# A helical minibinder against a tick salivary protein

The starting design is a 76-residue minibinder that lays its first helix across a salivary secreted protein from hard ticks (Ixodidae). Its second helix makes little contact. All structures and binding outcomes here are predictions from modeling, with nothing measured.

Target: MKVQAVHMLKMRQMYQVYKTSITNRDLKVNVTRGGIRNFDTAIHRVGDCVPALVAGNTSVSCTLSFDGILAELVTVTKGDNLLNIVKSVDVEALVYNTTGRLEITAAPNRPGFVRTLFVEGVNFDVRPGANLDLNEVRMNNFKTNIANFLREELYMNIYGNYQILLNHAAARMSFALS

Starting design: EDEDEDEDDEDEYKYMALAQSIQIDFLLKYLLYLYRREYIDDDDEEELEELEREFEELEREFRRDLDDLERRFGRR

Co-folded model of the target and the binder:
Amino acid sequence: MKVQAVHMLKMRQMYQVYKTSITNRDLKVNVTRGGIRNFDTAIHRVGDCVPALVAGNTSVSCTLSFDGILAELVTVTKGDNLLNIVKSVDVEALVYNTTGRLEITAAPNRPGFVRTLFVEGVNFDVRPGANLDLNEVRMNNFKTNIANFLREELYMNIYGNYQILLNHAAARMSFALS
Amino acid sequence: EDEDEDEDDEDEYKYMALAQSIQIDFLLKYLLYLYRREYIDDDDEEELEELEREFEELEREFRRDLDDLERRFGRR
């Protein structure tokens, strides 16, 4: 399988109800299908790693970019206008301007492990389908709630299975500096 | 001041930074291999074989890149 192959990470379905300050009408949003693309091709090293020895242990500290991770959602929405029609709305969200830190440490002749992994605040450019009929205030609220949902999904993946697999991979590599 | 010593220290730092960068690039690719393997059905032999072939090529590239770096900096 080539690196260009798309690898879809499944996300949990979500149901959201938004209230607006204009009416007491709720916006109902069901995420019926969704996934994350480009996870395999987007996460990459930026610049050279910074080598160090800390009390005899190898320390490999690098900046990672998360830009280009693309979330794709299919939603079913109701309440975007007074017609109250149920709509299928596609939503894309692109991660941009987002970096993080990775630090691997290893004692001499010992397997490596992840000492630090974190993502600095994730920025999403949320792009709902044009058939979503919201005024500016409701649109901003919709985008913010989608971004918050996606941020939680991304954190759960990065700090969950991704970090576990990263540790497994690091344990099978040698990071000796000399 | 000893300029030869300063050049050796700078080369050592450059070597280490580049070697670690190669290692981290491979680590991320190895992680992607593990991640993709998790999503391939065990009985999809064609996709599993393709994944293994791609990963073996990545391992060869990784080893070659480290070897080339070691030779570039005179390390054997």
């Amino acid at each position: 399988m080539k690196v260009q192959a798309v690898h879809m990470l499944k996300m949990r379905q979500m149901y959201q109800v938004y209230k607006t300050s204009i009416t007491n009408r709720d916006l109902k949003v069901n995420v019926t299908r969704g996934g994350i693309r480009n996870f395999d091709t987007a996460i990459h090293r930026v610049g050279d790693c910074v080598p160090a020895l800390v009390a005899g242990n190898t320390s490999v500290s690098c900046t990672l970019s998360f830009d280009g991770i693309l979330a794709e959602l299919v939603t079913v929405t109701k309440g975007d206008n007074l017609l109250n029609i149920v709509k299928s709305v596609d939503v894309e969200a692109l991660v941009y301007n987002t970096t993080g830190r990775l630090e691997i440490t290893a004692a001499p002749n010992r397997p490596g492990f992840v000492r630090t992994l974190f993502v600095e605040g994730v920025n999403f450019d949320v792009r709902p389908g044009a058939n979503l009929d919201l005024n500016e205030v409701r649109m901003n609220n919709f985008k913010t709630n989608i971004a918050n949902f996606l941020r939680e999904e991304l954190y759960m993946n990065i700090y969950g299975n991704y970090q576990i697999l990263l540790n497994h991979a690091a344990a099978r590599m040698s990071f000796a500096l000399s | 001041e000893d300029e030869d010593e300063d050049e050796d220290d700078e080369d050592e730092y450059k070597y280490m930074a580049l070697a670690q960068s190669i290692q981290i690039d491979f680590l991320l690719k190895y992680l992607l291999y593990l991640y993709r393997r998790e999503y391939i059905d065990d009985d999809d032999e064609e996709e599993l074989e393709e994944l293994e072939r791609e990963f073996e090529e990545l391992e060869r590239e990784f080893r070659r890149d480290l070897d080339d770096l070691e030779r570039r900096f005179g390390r054997r």

At one end of the interface, binder Tyr13, Met16, Ala17 and Gln20 surround target Pro51. In the middle, binder Ile24, Leu27 and Leu31 cover a hydrophobic surface formed largely by the target's strands and a helix, while binder Asp25 pairs with target Arg45. Each round modifies the best design so far.

## Pro51 and the neighboring loop

The first round is Gln20Phe + Ser21Asn. Gln20 rests against target Pro51, Val60 and Leu177, while Ser21 touches target Arg45 and hydrogen-bonds to the Cys49 backbone. With the start as the baseline, the pair lowers predicted affinity. Asn21 adds a hydrogen bond to target Asp48, and Phe20 reaches target Thr58 and Phe175, but binder Ala17 and Ile24 lose contacts. The ring may be crowding its neighbors.

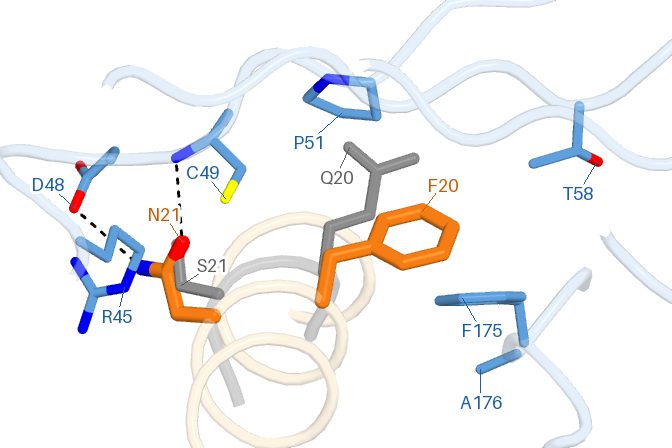
Gln20Phe + Ser21Asn near target Arg45, Asp48, Cys49, Pro51 and Phe175, with old side chains gray, new ones orange and target residues blue. In every panel, a dashed line is a polar contact in that particular model; only those that persist from model to model count as bonds in the text.

Next comes Lys14Arg + Ser21Asn, again from the start. Lys14 has no lasting target contact, and Ser21 sits by target Arg45 and Cys49. This variant's modeled grip is tighter than before, so both changes carry forward. Asn21 keeps serine's contacts and again bonds to target Asp48, while Arg14 makes no stable contact here. The extra hydrogen bond is a plausible reason, and the comparison casts suspicion on Phe20, though neither round isolates a change.

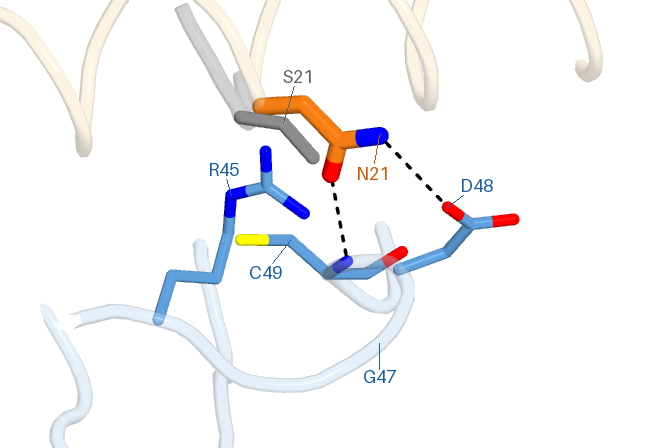
Ser21Asn beside target Arg45, Asp48 and Cys49.

## The target's helical face and Arg45

Glu12Phe + Phe26Met replaces a glutamate that stays clear of the target and a ring lying against target Met173. The pair severely compromises predicted affinity. Met26 still touches Met173 and Phe12 finds no partner, while binder Met16, Ala19 and Tyr30 lose contacts and others gain some. A flexible methionine may support this surface less well than a ring, but the contacts offer no clear explanation.

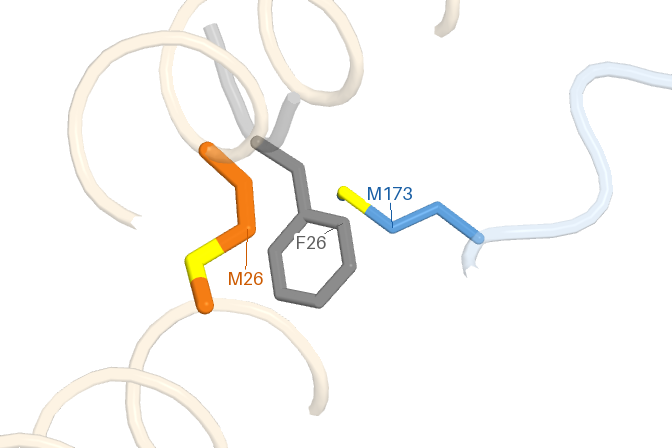
Phe26Met next to target Met173.

Tyr13Phe + Leu27Lys alters a tyrosine on target Pro51 and a leucine nestled among target Ile104, Leu166, Ala169, Ala170 and Met173. The predicted effect on binding is strongly detrimental. The model can no longer place the binder reliably, so there are no new contacts to read. Burying a charge among nonpolar side chains is usually costly, which makes Lys27 a natural suspect.

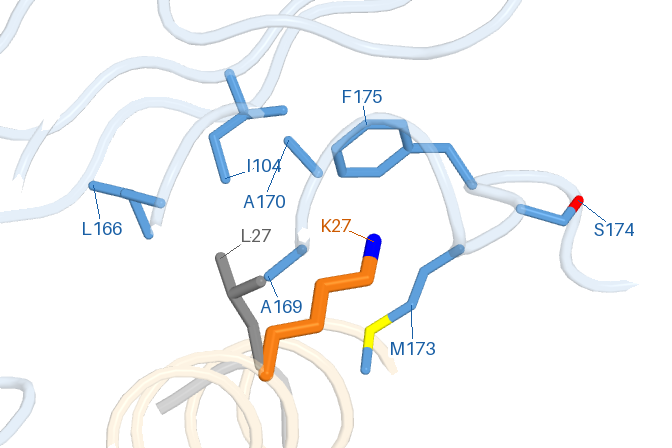
Leu27Lys with target Ile104, Leu166, Ala169, Ala170 and Met173.

In Asp25Glu + Leu31Phe, the original aspartate forms the salt bridge with target Arg45, and the leucine contacts target Tyr162, Leu165 and Leu166. Relative to the best design so far, predicted affinity drops sharply. Both replacements keep their partners, yet binder Met16 and Ala17 leave target Pro51, and binder Ile24 leaves target Leu102. Despite some new contacts elsewhere, the larger side chains may shift how the helix sits.

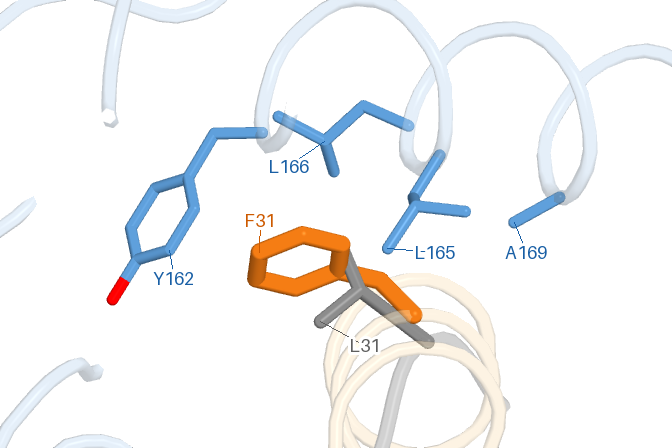
Leu31Phe against target Tyr162, Leu165 and Leu166.

Tyr13Phe + Asp25Gln removes the hydroxyl from the ring on target Pro51 and the charge facing target Arg45. The modeled grip is far looser than before, and no dependable bound arrangement emerges. Glutamine cannot form a salt bridge, which could explain it. However, both rounds containing Tyr13Phe leave the binder's position uncertain, so the missing hydroxyl could also matter.

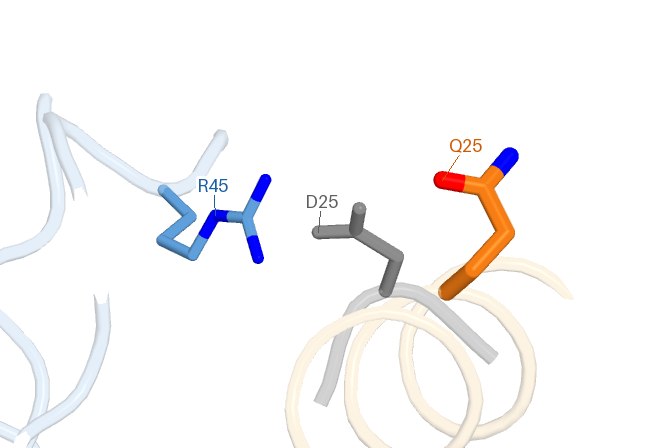
Asp25Gln beside target Arg45.

## The edges of the interface

Ala17Gly + Glu47Phe changes a small residue on target Pro51 and a second-helix residue without a consistent target contact. The combination badly compromises computed affinity. Phe47 reaches target Met1 and Lys2, but Gly17 only grazes Pro51, and binder Gln23 loses its hydrogen bond to the target's Ser174 backbone. Glycine removes a methyl group and tends to destabilize helices, probably outweighing any peripheral gain.

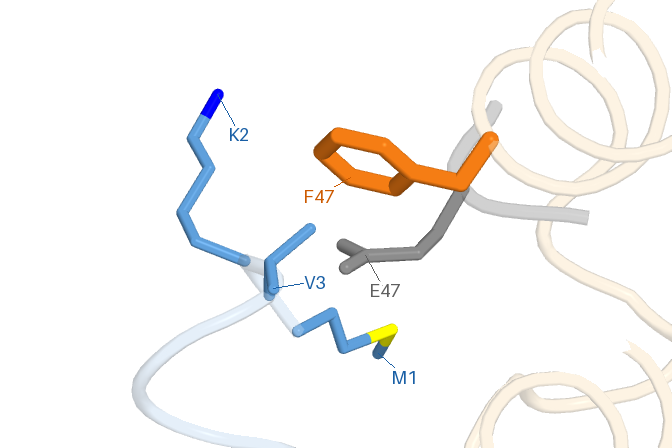
Glu47Phe near target Met1, Lys2 and Val3.

The next pair is Tyr30Leu + Leu32Met. Tyr30 lies over target Ala169, Arg172 and Met173, and Leu32 leans on target Asp40. The predicted effect on binding is favorable, and both changes join the best design so far. Leu30 retains all three partners, while Met32 just brushes target Asp40 and Thr41. Binder Arg36 gains a salt bridge with Asp40, and binder Tyr35 and Glu38 gain contacts with target Tyr162 and Leu165, respectively. This end of the helix seems to settle in better, though either change could be responsible.

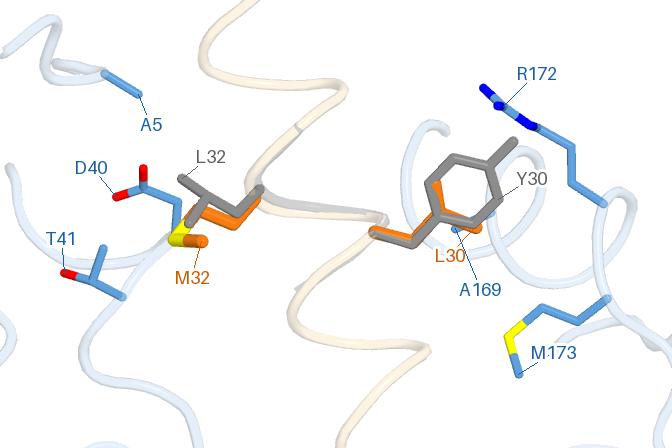
Tyr30Leu + Leu32Met with target Asp40, Thr41, Ala169, Arg172 and Met173.

Met16Asn + Tyr33Trp replaces a methionine spanning target Pro51 and Leu177 and a tyrosine skimming target Arg172. Against the updated baseline, it greatly lowers predicted affinity. Trp33 remains marginal, while Asn16 gives up both partners for a faint touch on target Ser178. Binder Tyr13, Ala17 and Ala19 lose contacts too, suggesting that the long nonpolar side chain helps seat this whole end.

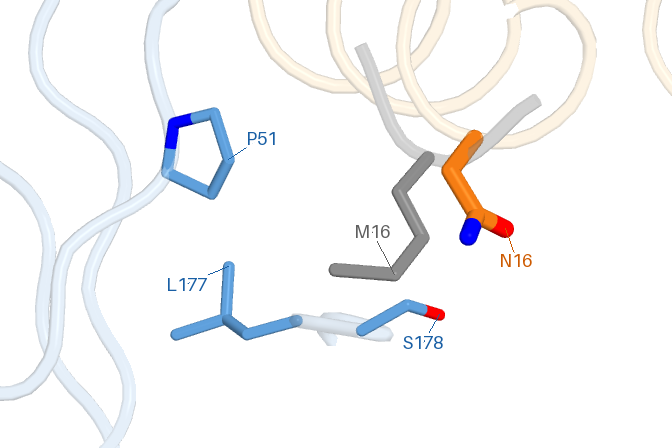
Met16Asn near target Pro51, Leu177 and Ser178.

## The central hydrophobic surface

Gln20Glu + Leu27Ala adds a charge beside target Pro51 and Val60 and trims the leucine between target Ile104 and the target helix. The variant's predicted grip is much looser than before. Glu20 keeps glutamine's partners, but Ala27 reaches only target Met173. An underfilled pocket is a likely cost, and an acid against nonpolar residues may add to it.

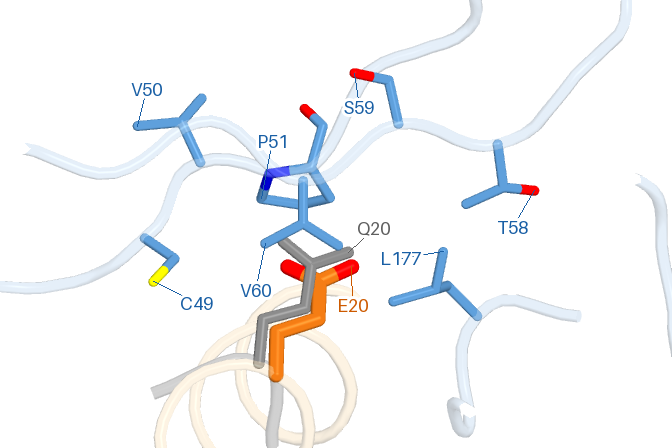
Gln20Glu near target Cys49, Pro51, Val60 and Leu177.

With Gln23Trp + Leu31Ala, the outgoing glutamine bonds to the target's Ser174 backbone and touches Phe175, while the leucine covers target Tyr162, Leu165 and Leu166. The pair compromises modeled affinity. Trp23 preserves the bond and adds target Ile104 and Met173, but Ala31 loses Tyr162, and binder Met16 and Ala17 slip off target Pro51. Extra bulk in one place apparently does not make up for a gap in another.

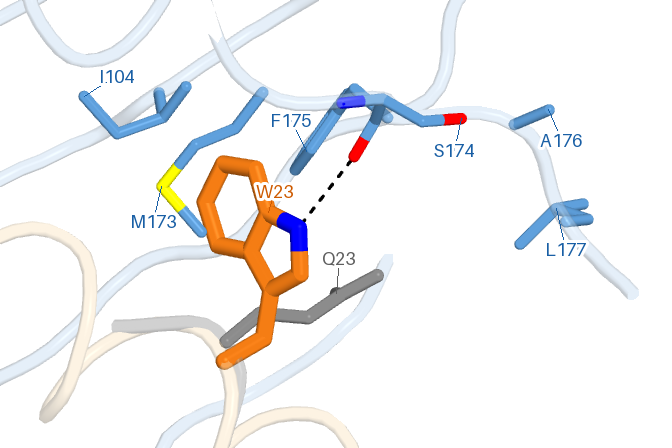
Gln23Trp among target Ile104, Met173, Ser174 and Phe175.

## The Asp48 loop

Asn21Glu + Glu50Tyr changes the asparagine bonded to target Asp48 and Cys49, plus a glutamate in fleeting contact with target Met1. The computed effect on binding is detrimental. Tyr50 finds no regular partner. Glu21 keeps the Cys49 backbone bond but trades the bond with Asp48 for two negative charges close together, which probably repel.

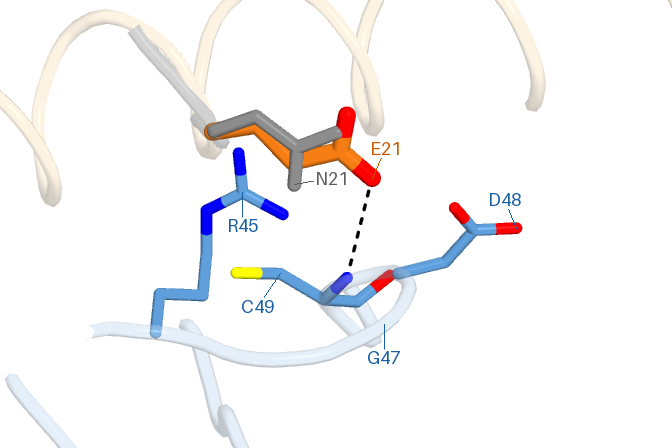
Asn21Glu beside target Arg45, Asp48 and Cys49.

Asn21Asp + Leu34Gln puts a shorter acid at the same site and replaces a leucine resting on target His168 and Ala169. Compared with the best design so far, it lowers predicted affinity substantially. Asp21 gains a salt bridge with target Arg45 but also sits near the like charge of Asp48. Gln34 shifts to target Leu165, and binder Arg36 loses its salt bridge. Repulsion and lost hydrophobic contact may both contribute.

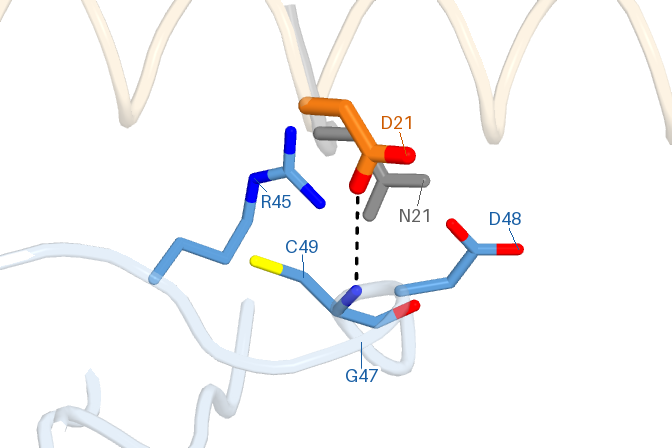
Asn21Asp with target Arg45, Asp48 and Cys49.

## The pocket and its flanks

Leu27Trp + Glu47Ala enlarges the leucine in the target's Ile104 pocket and shortens a glutamate that brushes target Met1 and Val3. The modeled grip is far looser than before. Ala47 loses those light contacts, Trp27 loses target Leu166 and Ala169, and binder Met16, Ala17 and Ala19 shed contacts farther away. Tryptophan is probably too large to settle where leucine fits.

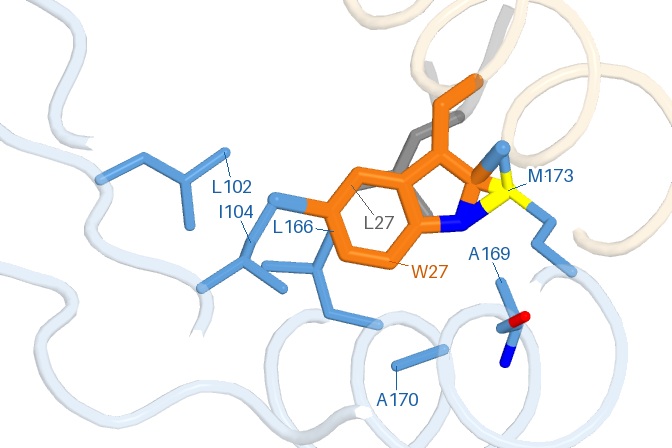
Leu27Trp among target Ile104, Leu166, Ala169, Ala170 and Met173.

Leu34Phe + Glu54Asp changes the leucine on target His168 and Ala169 and a glutamate that now has no persistent target contact. It heavily compromises predicted affinity. Phe34 adds target Arg172, and Asp54 forms a salt bridge with target Lys2, but binder Met16, Ala19 and Ile24 each lose a contact. The local gains may come at the expense of the overall fit, though the cause is unclear.

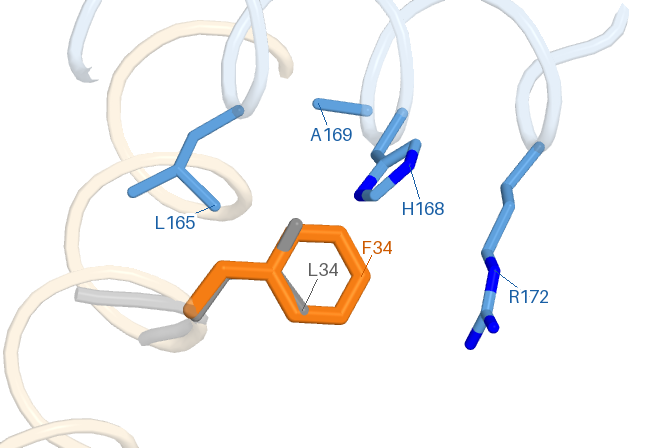
Leu34Phe against target His168, Ala169 and Arg172.

Ala17Ile + Ile40Lys replaces the alanine on target Pro51 and a binder loop residue touching target Val3. The predicted effect on binding is unfavorable. Ile17 keeps Pro51 and reaches target Asp48, while Lys40 lets go of Val3, and binder Met16 and Ala19 leave target Leu177. The branched isoleucine may fit awkwardly, and lysine is a poor substitute against valine.

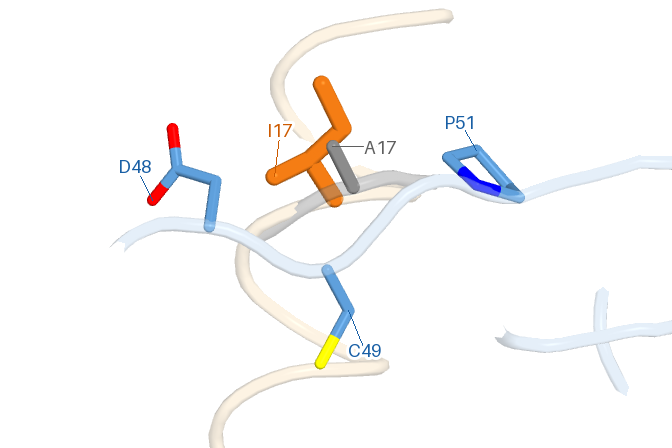
Ala17Ile next to target Asp48 and Pro51.

## The interface as a whole

The best design overall is Lys14Arg + Ser21Asn + Tyr30Leu + Leu32Met, predicted to bind far better than the start. Its interface is modeled with confidence, and here binder Arg14 also forms a salt bridge with target Asp48.

Final design: EDEDEDEDDEDEYRYMALAQNIQIDFLLKLLMYLYRREYIDDDDEEELEELEREFEELEREFRRDLDDLERRFGRR

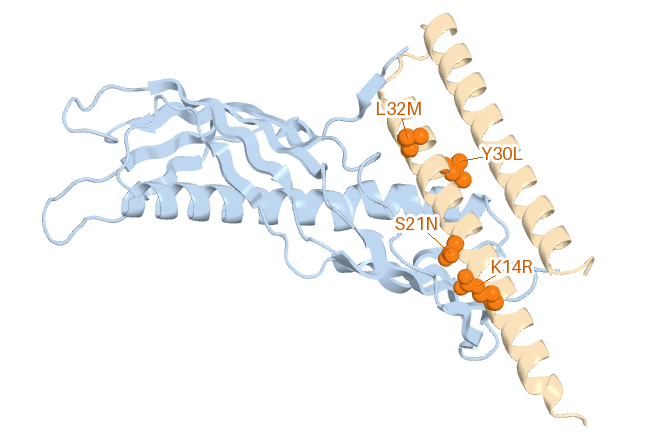
The whole final complex, with the target pale blue, the binder pale orange and side chains that differ from the start as orange spheres.

Since every round pairs two changes, preferences at single positions remain inferences. The predictions favor a helix with medium-sized aliphatic side chains along the target's hydrophobic surface: binder Ile24 against target Val60 and Leu102, Leu27 in the Ile104 pocket, and Leu30, Leu31 and Leu34 along the target helix. Binder Phe26 lies beside them on target Met173. Around target Pro51, they favor keeping the binder's aromatic Tyr13, long nonpolar Met16, small Ala17 and neutral Gln20.

The polar contacts call for matched partners: a neutral hydrogen-bond donor at binder position 21 for target Asp48, a short acid at 25 for target Arg45, Gln23 for the target's Ser174 backbone, and Arg36 for target Asp40. The predictions argue against acids at binder position 21, a charge at 27, shrinking or enlarging Leu27 and Leu31, and pursuing extra edge contacts that loosen the fit around target Pro51 and Leu177.